Q: What surface does this binder cover?

A: It covers a sheet face and the neighbouring helices of holo-[acyl-carrier-protein] synthase from Xanthobacter autotrophicus. Every structure here is predicted, and every verdict on binding is computed from those structures, not measured.

Q: The target sequence is: MIIGIGSDFSDARRIARSIERFGDRFLDRVFTPGERRKADQRKLRAETYAKRFAAKEACSKALGTGLSHGVFWRDMEVVNLPSGQPTLMLTGGAARRLAALVPDGYEPHIHLSLTDEGPLTAAYVIISAVPKTGV

The starting minibinder, 71 residues long, is: DRKKFEKWFKKVEAMADELLKDDPEALKEFEEAMEKLLKKIEERYNAGFDAVEDDDSLDKKFLKLVEEEDQ

Each mutant is built on, and compared with, the best design so far, the incumbent. What should Asp23Pro, Leu37Lys and Leu58Phe do to binding strength?

A: Weaken it greatly, by prediction. Binder Leu37 originally lies against target Ser7, Asp8 and Phe9, and Leu58 against target Phe26 and Phe53. Buried charge or crowding could hurt, but the mutant cannot be placed reliably, so the cause stays open.

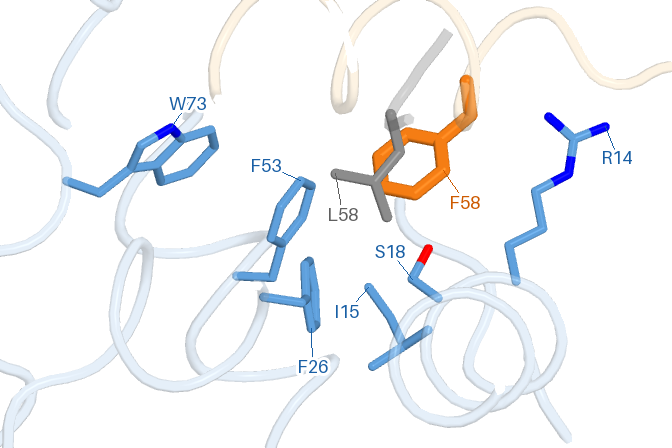
Leu58Phe near target Phe26 and Phe53, with the old side chain gray, the new one orange and target residues blue. Each close-up shows one of several predicted models, with close polar atoms joined by dashes; some don't hold up in repeat predictions, and the text doesn't count them.

Q: Does Trp8Phe make a better or a worse binder?

A: A better one, as modelled, and it becomes the incumbent. Phenylalanine gives up tryptophan's hydrogen bond to target Ser113 but still covers target Ser113 to Thr115 and Ala122 to Tyr124. The smaller ring may sit more comfortably on these strands.

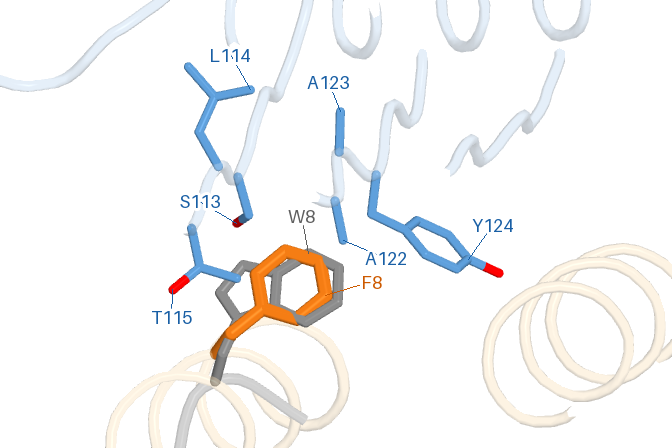
Trp8Phe against target Ser113, Thr115 and Tyr124.

Q: How is binding affected by Asp50Glu?

A: Hardly at all in the prediction, so the incumbent stays. This loop aspartate only grazes target Arg13, and the longer glutamate finds no lasting partner.

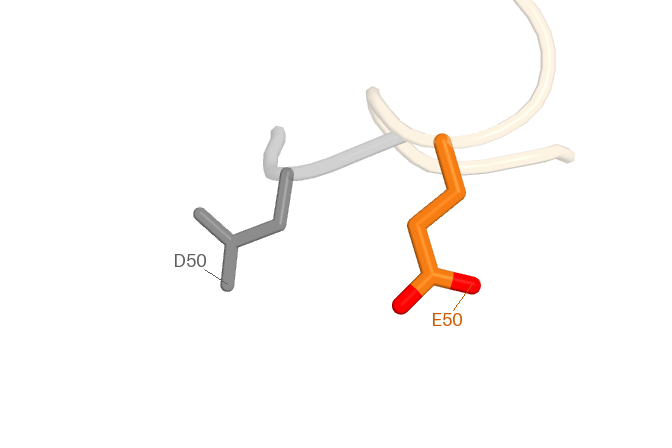
Asp50Glu, with the old binder laid onto the new pose and no target residue close enough to draw.

Q: What would you expect from Ala16Asp, Arg44Lys and Val52Leu?

A: Much weaker predicted binding. Lys44 still meets target Phe9 and Leu120 but loses arginine's salt bridge to target Asp11. Asp16 puts charge where alanine brushed hydrophobic target Ile126, while Leu52 keeps contact with target Arg13. Either of the first two could be costly.

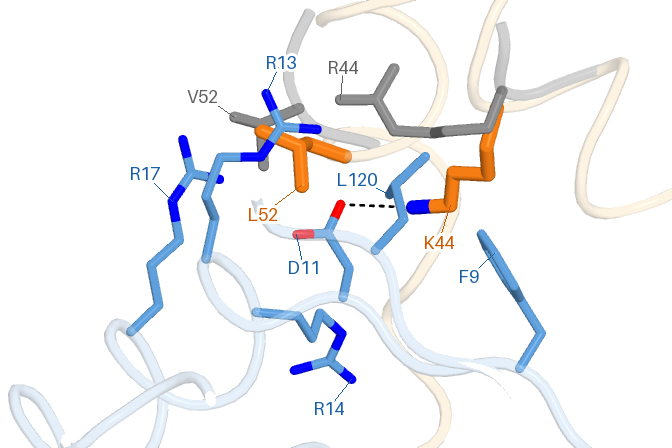
Arg44Lys and Val52Leu near target Phe9, Asp11, Arg13 and Leu120.

Q: Is the binder better or worse with Phe8Tyr, Ala51Phe and Phe62Trp?

A: Far worse, by computation. The incumbent's Phe8 rests on the sheet, Ala51 skims target Arg13, and Phe62 nestles among target Phe22, Phe26 and Trp73. All three grow, so crowding is plausible, but no dependable arrangement emerges to show it.

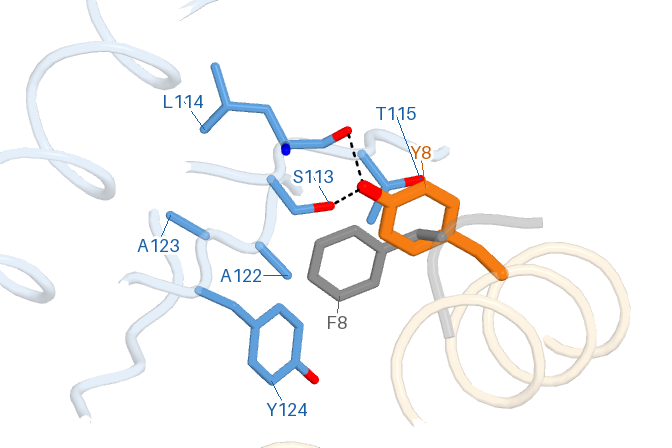
Phe8Tyr beside target Ser113, Thr115 and Tyr124.

Q: How does binding respond to Val66Glu?

A: Predicted binding barely moves, and valine stays. Glutamate reaches target Arg25 and Arg29, which valine scarcely contacts, and forms a salt bridge with Arg25. The cost of shedding water may offset that pairing.

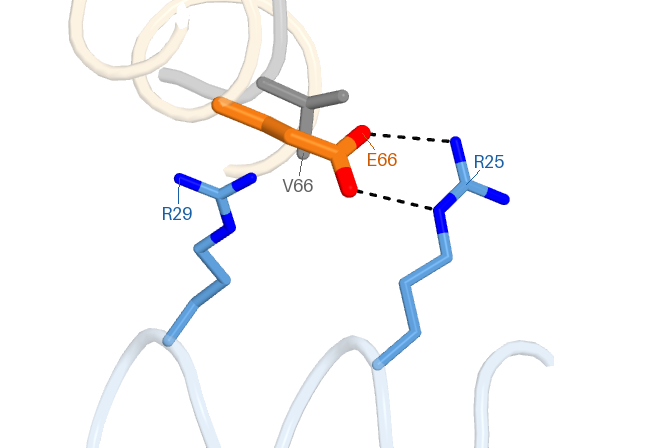
Val66Glu beside target Arg25 and Arg29.

Q: What should Ala26Val, Glu29Ser and Glu68Lys do to binding?

A: They are predicted to weaken it. Val26 keeps alanine's contact with target Ile2, but Ser29 loses glutamate's packing and hydrogen bond to the backbone at target Ile5. Lys68 loses a faint contact with target Phe72. Serine may be too short, though its effect is not isolated.

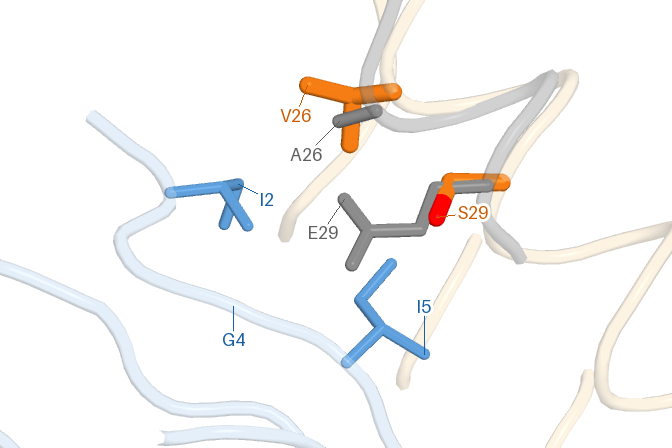
Ala26Val and Glu29Ser near target Ile2, Gly4 and Ile5.

Q: Do Ala33Asn, Arg44Tyr and Leu58Pro give a better or a worse binder?

A: Neither; it is modelled as comparable, and none is kept. Asn33 stays against target Tyr124. Tyr44 keeps arginine's packing, dropping both the salt bridge to target Asp11 and a like charge near target Arg13. Pro58 adds contact with target Arg14. Gains and losses may cancel.

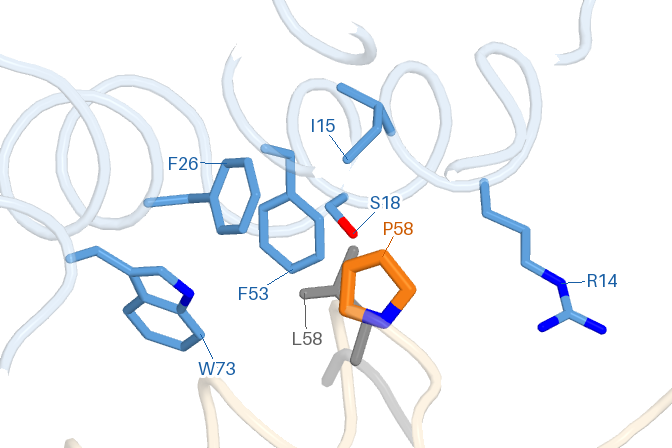
Leu58Pro among target Arg14, Ile15, Phe26 and Phe53.

Q: How is binding affected by Ala26Arg, Phe30Leu and Phe62Val?

A: Very negatively, in the prediction. Val62 no longer reaches target Arg25, Arg29 or Trp73, suggesting an underfilled pocket. Arg26 also trades packing against target Ile2 for a hydrogen bond to the backbone of target Ile3, while Leu30 still holds target Tyr124. The blame may be shared.

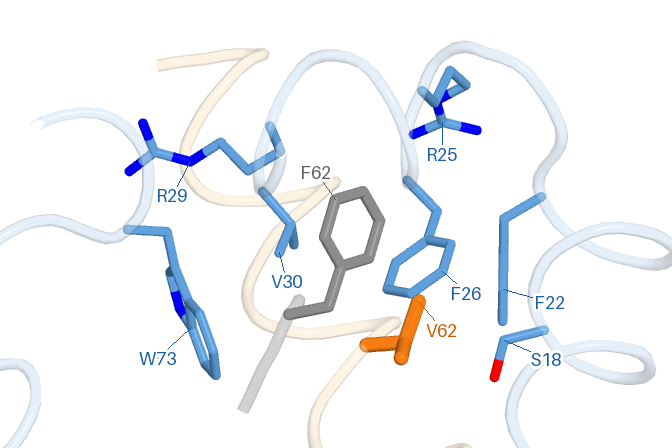
Phe62Val among target Phe22, Arg25, Phe26, Arg29 and Trp73.

Q: What would Val12Ile, Ala33Val and Lys40Leu do to binding strength, if anything?

A: Probably nothing, the prediction says, so the incumbent stands. Ile12 and Leu40 keep their respective target partners, Tyr124 and Phe9. Val33 spreads over target Ile5, Gly6 and Ser7 but loses a backbone hydrogen bond to Ser7, perhaps an even exchange.

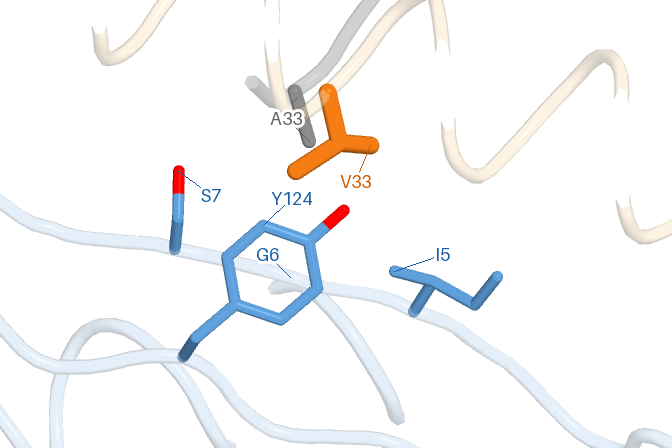
Ala33Val against target Ile5, Gly6, Ser7 and Tyr124.

Q: Better or worse with Phe8Trp, Asp59Glu and Glu69Asp?

A: Worse, as computed. Trp8 regains its hydrogen bond to target Ser113, but undoes an earlier improvement. Glu59 loses aspartate's hydrogen bond to target Ser18 and salt bridge to target Arg21. Both may contribute, whereas Asp69 still pairs with target Arg29.

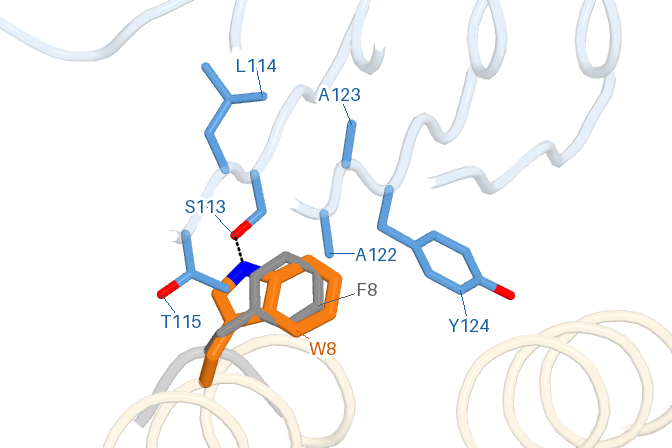
Phe8Trp against target Ser113, Thr115 and Tyr124.

Q: How do Lys11Arg, Lys40Arg and Phe49Ile affect binding?

A: Positively, by prediction, and all three join Phe8 in the incumbent. Where lysine only brushed target Ser113, Arg11 hydrogen bonds to it and to the backbone of target Leu114. Arg40 still lies against target Phe9, and Ile49 keeps a backbone bond to target Arg13. Arg11's branched tip, with its several donors, is a plausible but unproven source of the gain.

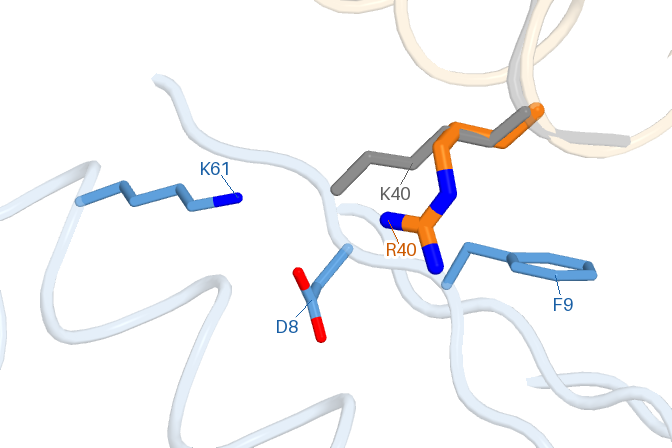
Lys40Arg near target Asp8, Phe9 and Lys61.

Q: What do you expect of Arg2Tyr, Lys4His and Phe8Met?

A: A large drop in predicted binding. Tyr2 finds no stable partner. His4 bonds to target Glu117 but lacks lysine's backbone bonds to target Thr115 and Glu117. Met8 loses target Leu114, and binder Arg11 loses its bond to target Ser113. A flexible chain may be a poor substitute for a flat ring here.

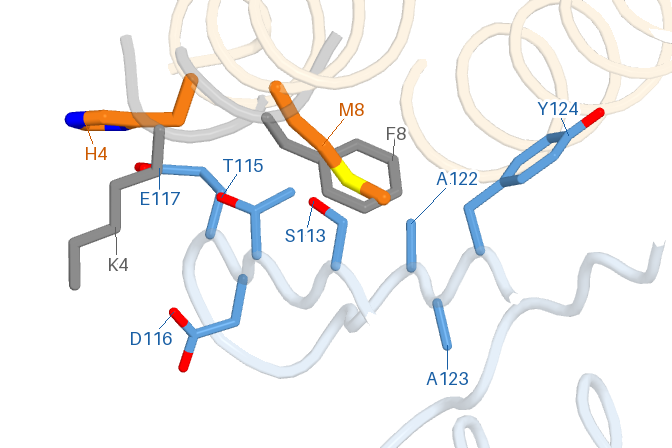
Phe8Met and Lys4His near target Ser113, Thr115, Glu117 and Tyr124.

Q: Do Phe8Ala, Glu29Val and Ile49Val improve or worsen the binder?

A: They worsen it greatly, as modelled. Of the ring's broad patch, Ala8 retains only target Thr115, probably leaving a cavity. Val29 lets go of target Ile5, and Val49 loses the backbone bond to target Arg13, so several regions suffer together.

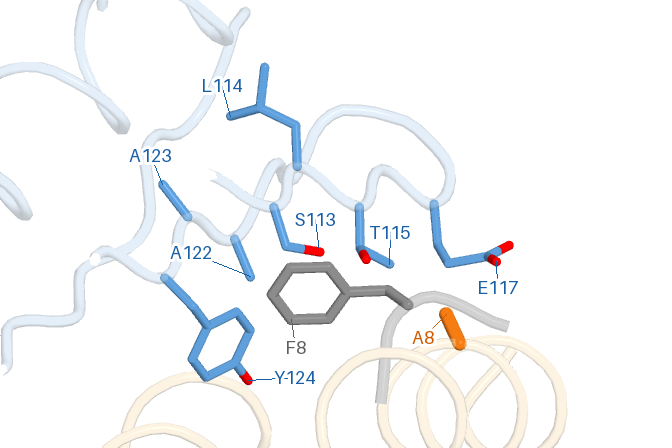
Phe8Ala facing target Ser113, Thr115, Ala122 and Tyr124.

Q: How is binding affected by Ala33Asn, Glu53Gln and Val66Glu?

A: Positively, according to the prediction, and this mutant becomes the incumbent. Asn33's amide can both donate and accept hydrogen bonds, and the residue now bonds to target Tyr124 as well as Ser7. Glu66 pairs with both target Arg25 and Arg29, while Gln53 gives up a marginal contact with target Arg14. Ala33Asn and Val66Glu each appeared in a neutral mutant, so the benefit may depend on context.

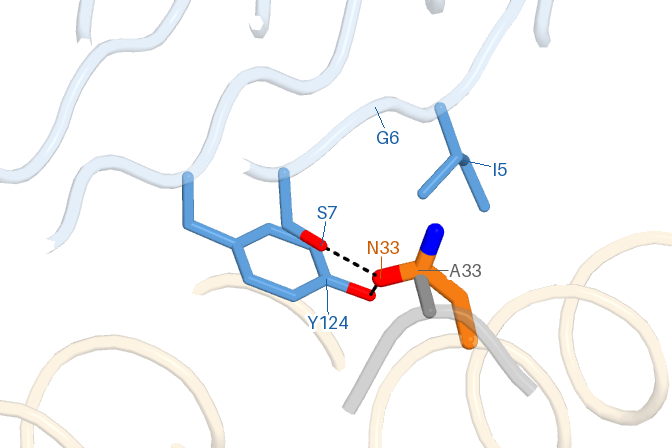
Ala33Asn beside target Ser7 and Tyr124.

Q: What should Leu58Pro alone do to binding strength?

A: It is expected to weaken it, so leucine stays. Proline keeps target Arg14, Ile15 and Phe53 and adds Phe26, so local contacts do not explain the loss. Farther off, binder Asn33 loses target Tyr124, and binder Arg40 its bond to the backbone of target Phe9. Proline may shift the helices, a cost absent or masked in the earlier mutant containing it.

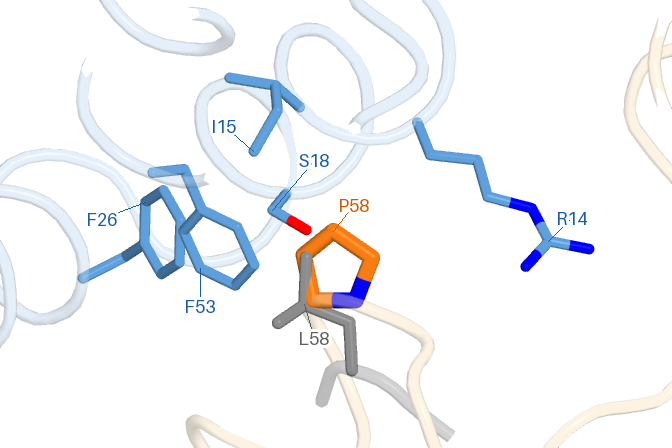
Leu58Pro beside target Arg14, Ile15, Phe26 and Phe53.

Q: Is Lys4Arg a better or a worse binder?

A: Neither; predicted binding stays comparable, and lysine remains. Arginine preserves the backbone bonds to target Thr115 and Glu117 and adds a salt bridge to target Asp116, which apparently contributes little.

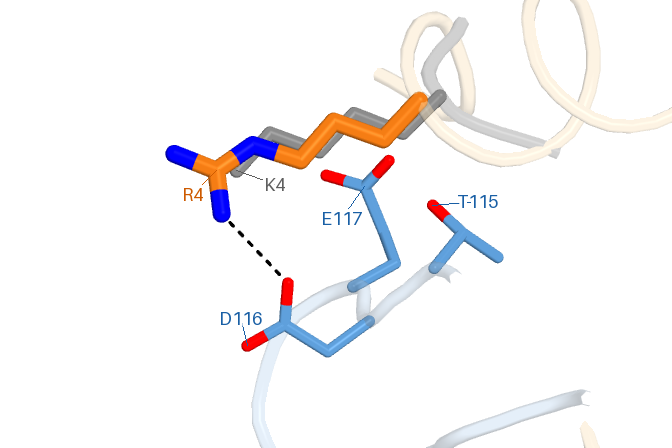
Lys4Arg near target Thr115, Asp116 and Glu117.

Q: And how is binding affected by Lys4Arg with Arg44Tyr and Asp59Glu?

A: Negatively, in the prediction. Arg4 behaves as it does alone, pointing to the other two. Tyr44 hydrogen bonds to target Arg13 but loses target Asp11 and Phe9. Glu59 pairs with target Arg17 and Arg21 but loses the bond to target Ser18. Both mutants carrying Glu59 fare worse, hinting that the shorter aspartate fits better.

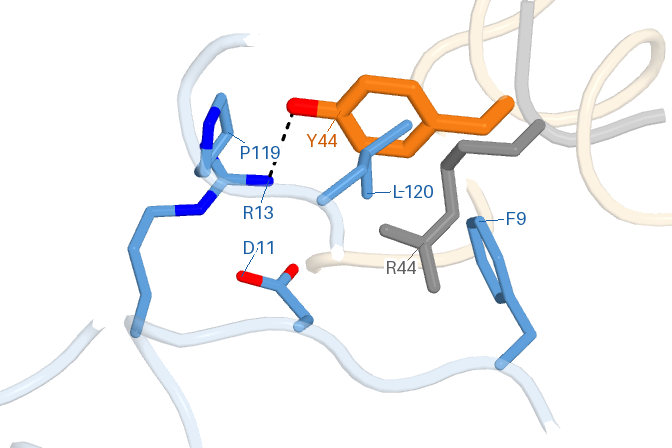
Arg44Tyr among target Phe9, Asp11, Arg13 and Leu120.

Q: Which design is best overall?

A: The one carrying Trp8Phe, Lys11Arg, Ala33Asn, Lys40Arg, Phe49Ile, Glu53Gln and Val66Glu. It is predicted to bind far better than the start, with a confidently modelled interface.

Its sequence is: DRKKFEKFFKRVEAMADELLKDDPEALKEFEENMEKLLKRIEERYNAGIDAVQDDDSLDKKFLKLEEEEDQ

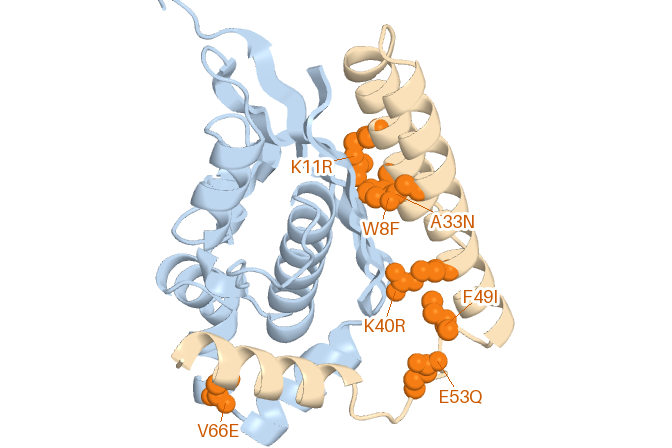
The final complex, with the target pale blue, the binder pale orange and side chains that differ from the start as orange spheres.

Q: What does this target want from a binder?

A: The predictions favor two aromatic anchors: binder Phe8 on the sheet, and binder Phe62 among target Phe22, Phe26 and Trp73. Only Phe8's advantage over tryptophan is an isolated gain. Binder Leu58 adds hydrophobic contact with target Ile15 and Phe53.

Around these they favor polar side chains of suitable reach, on evidence from combined substitutions: Arg11 for target Ser113 and Leu114, Asn33 for target Ser7 and Tyr124, Arg40 and Arg44 for target Asp8, Phe9 and Asp11, and Glu29 beside target Ile5. Binder Asp59, Glu66 and Glu69 supply the acids facing target Arg21, Arg25 and Arg29.

They disfavor mutants that shrink or enlarge either anchor, put charge at binder positions 16 or 37, or lengthen Asp59, and proline at 58 is best avoided. An extra salt bridge alone does not assure better predicted binding.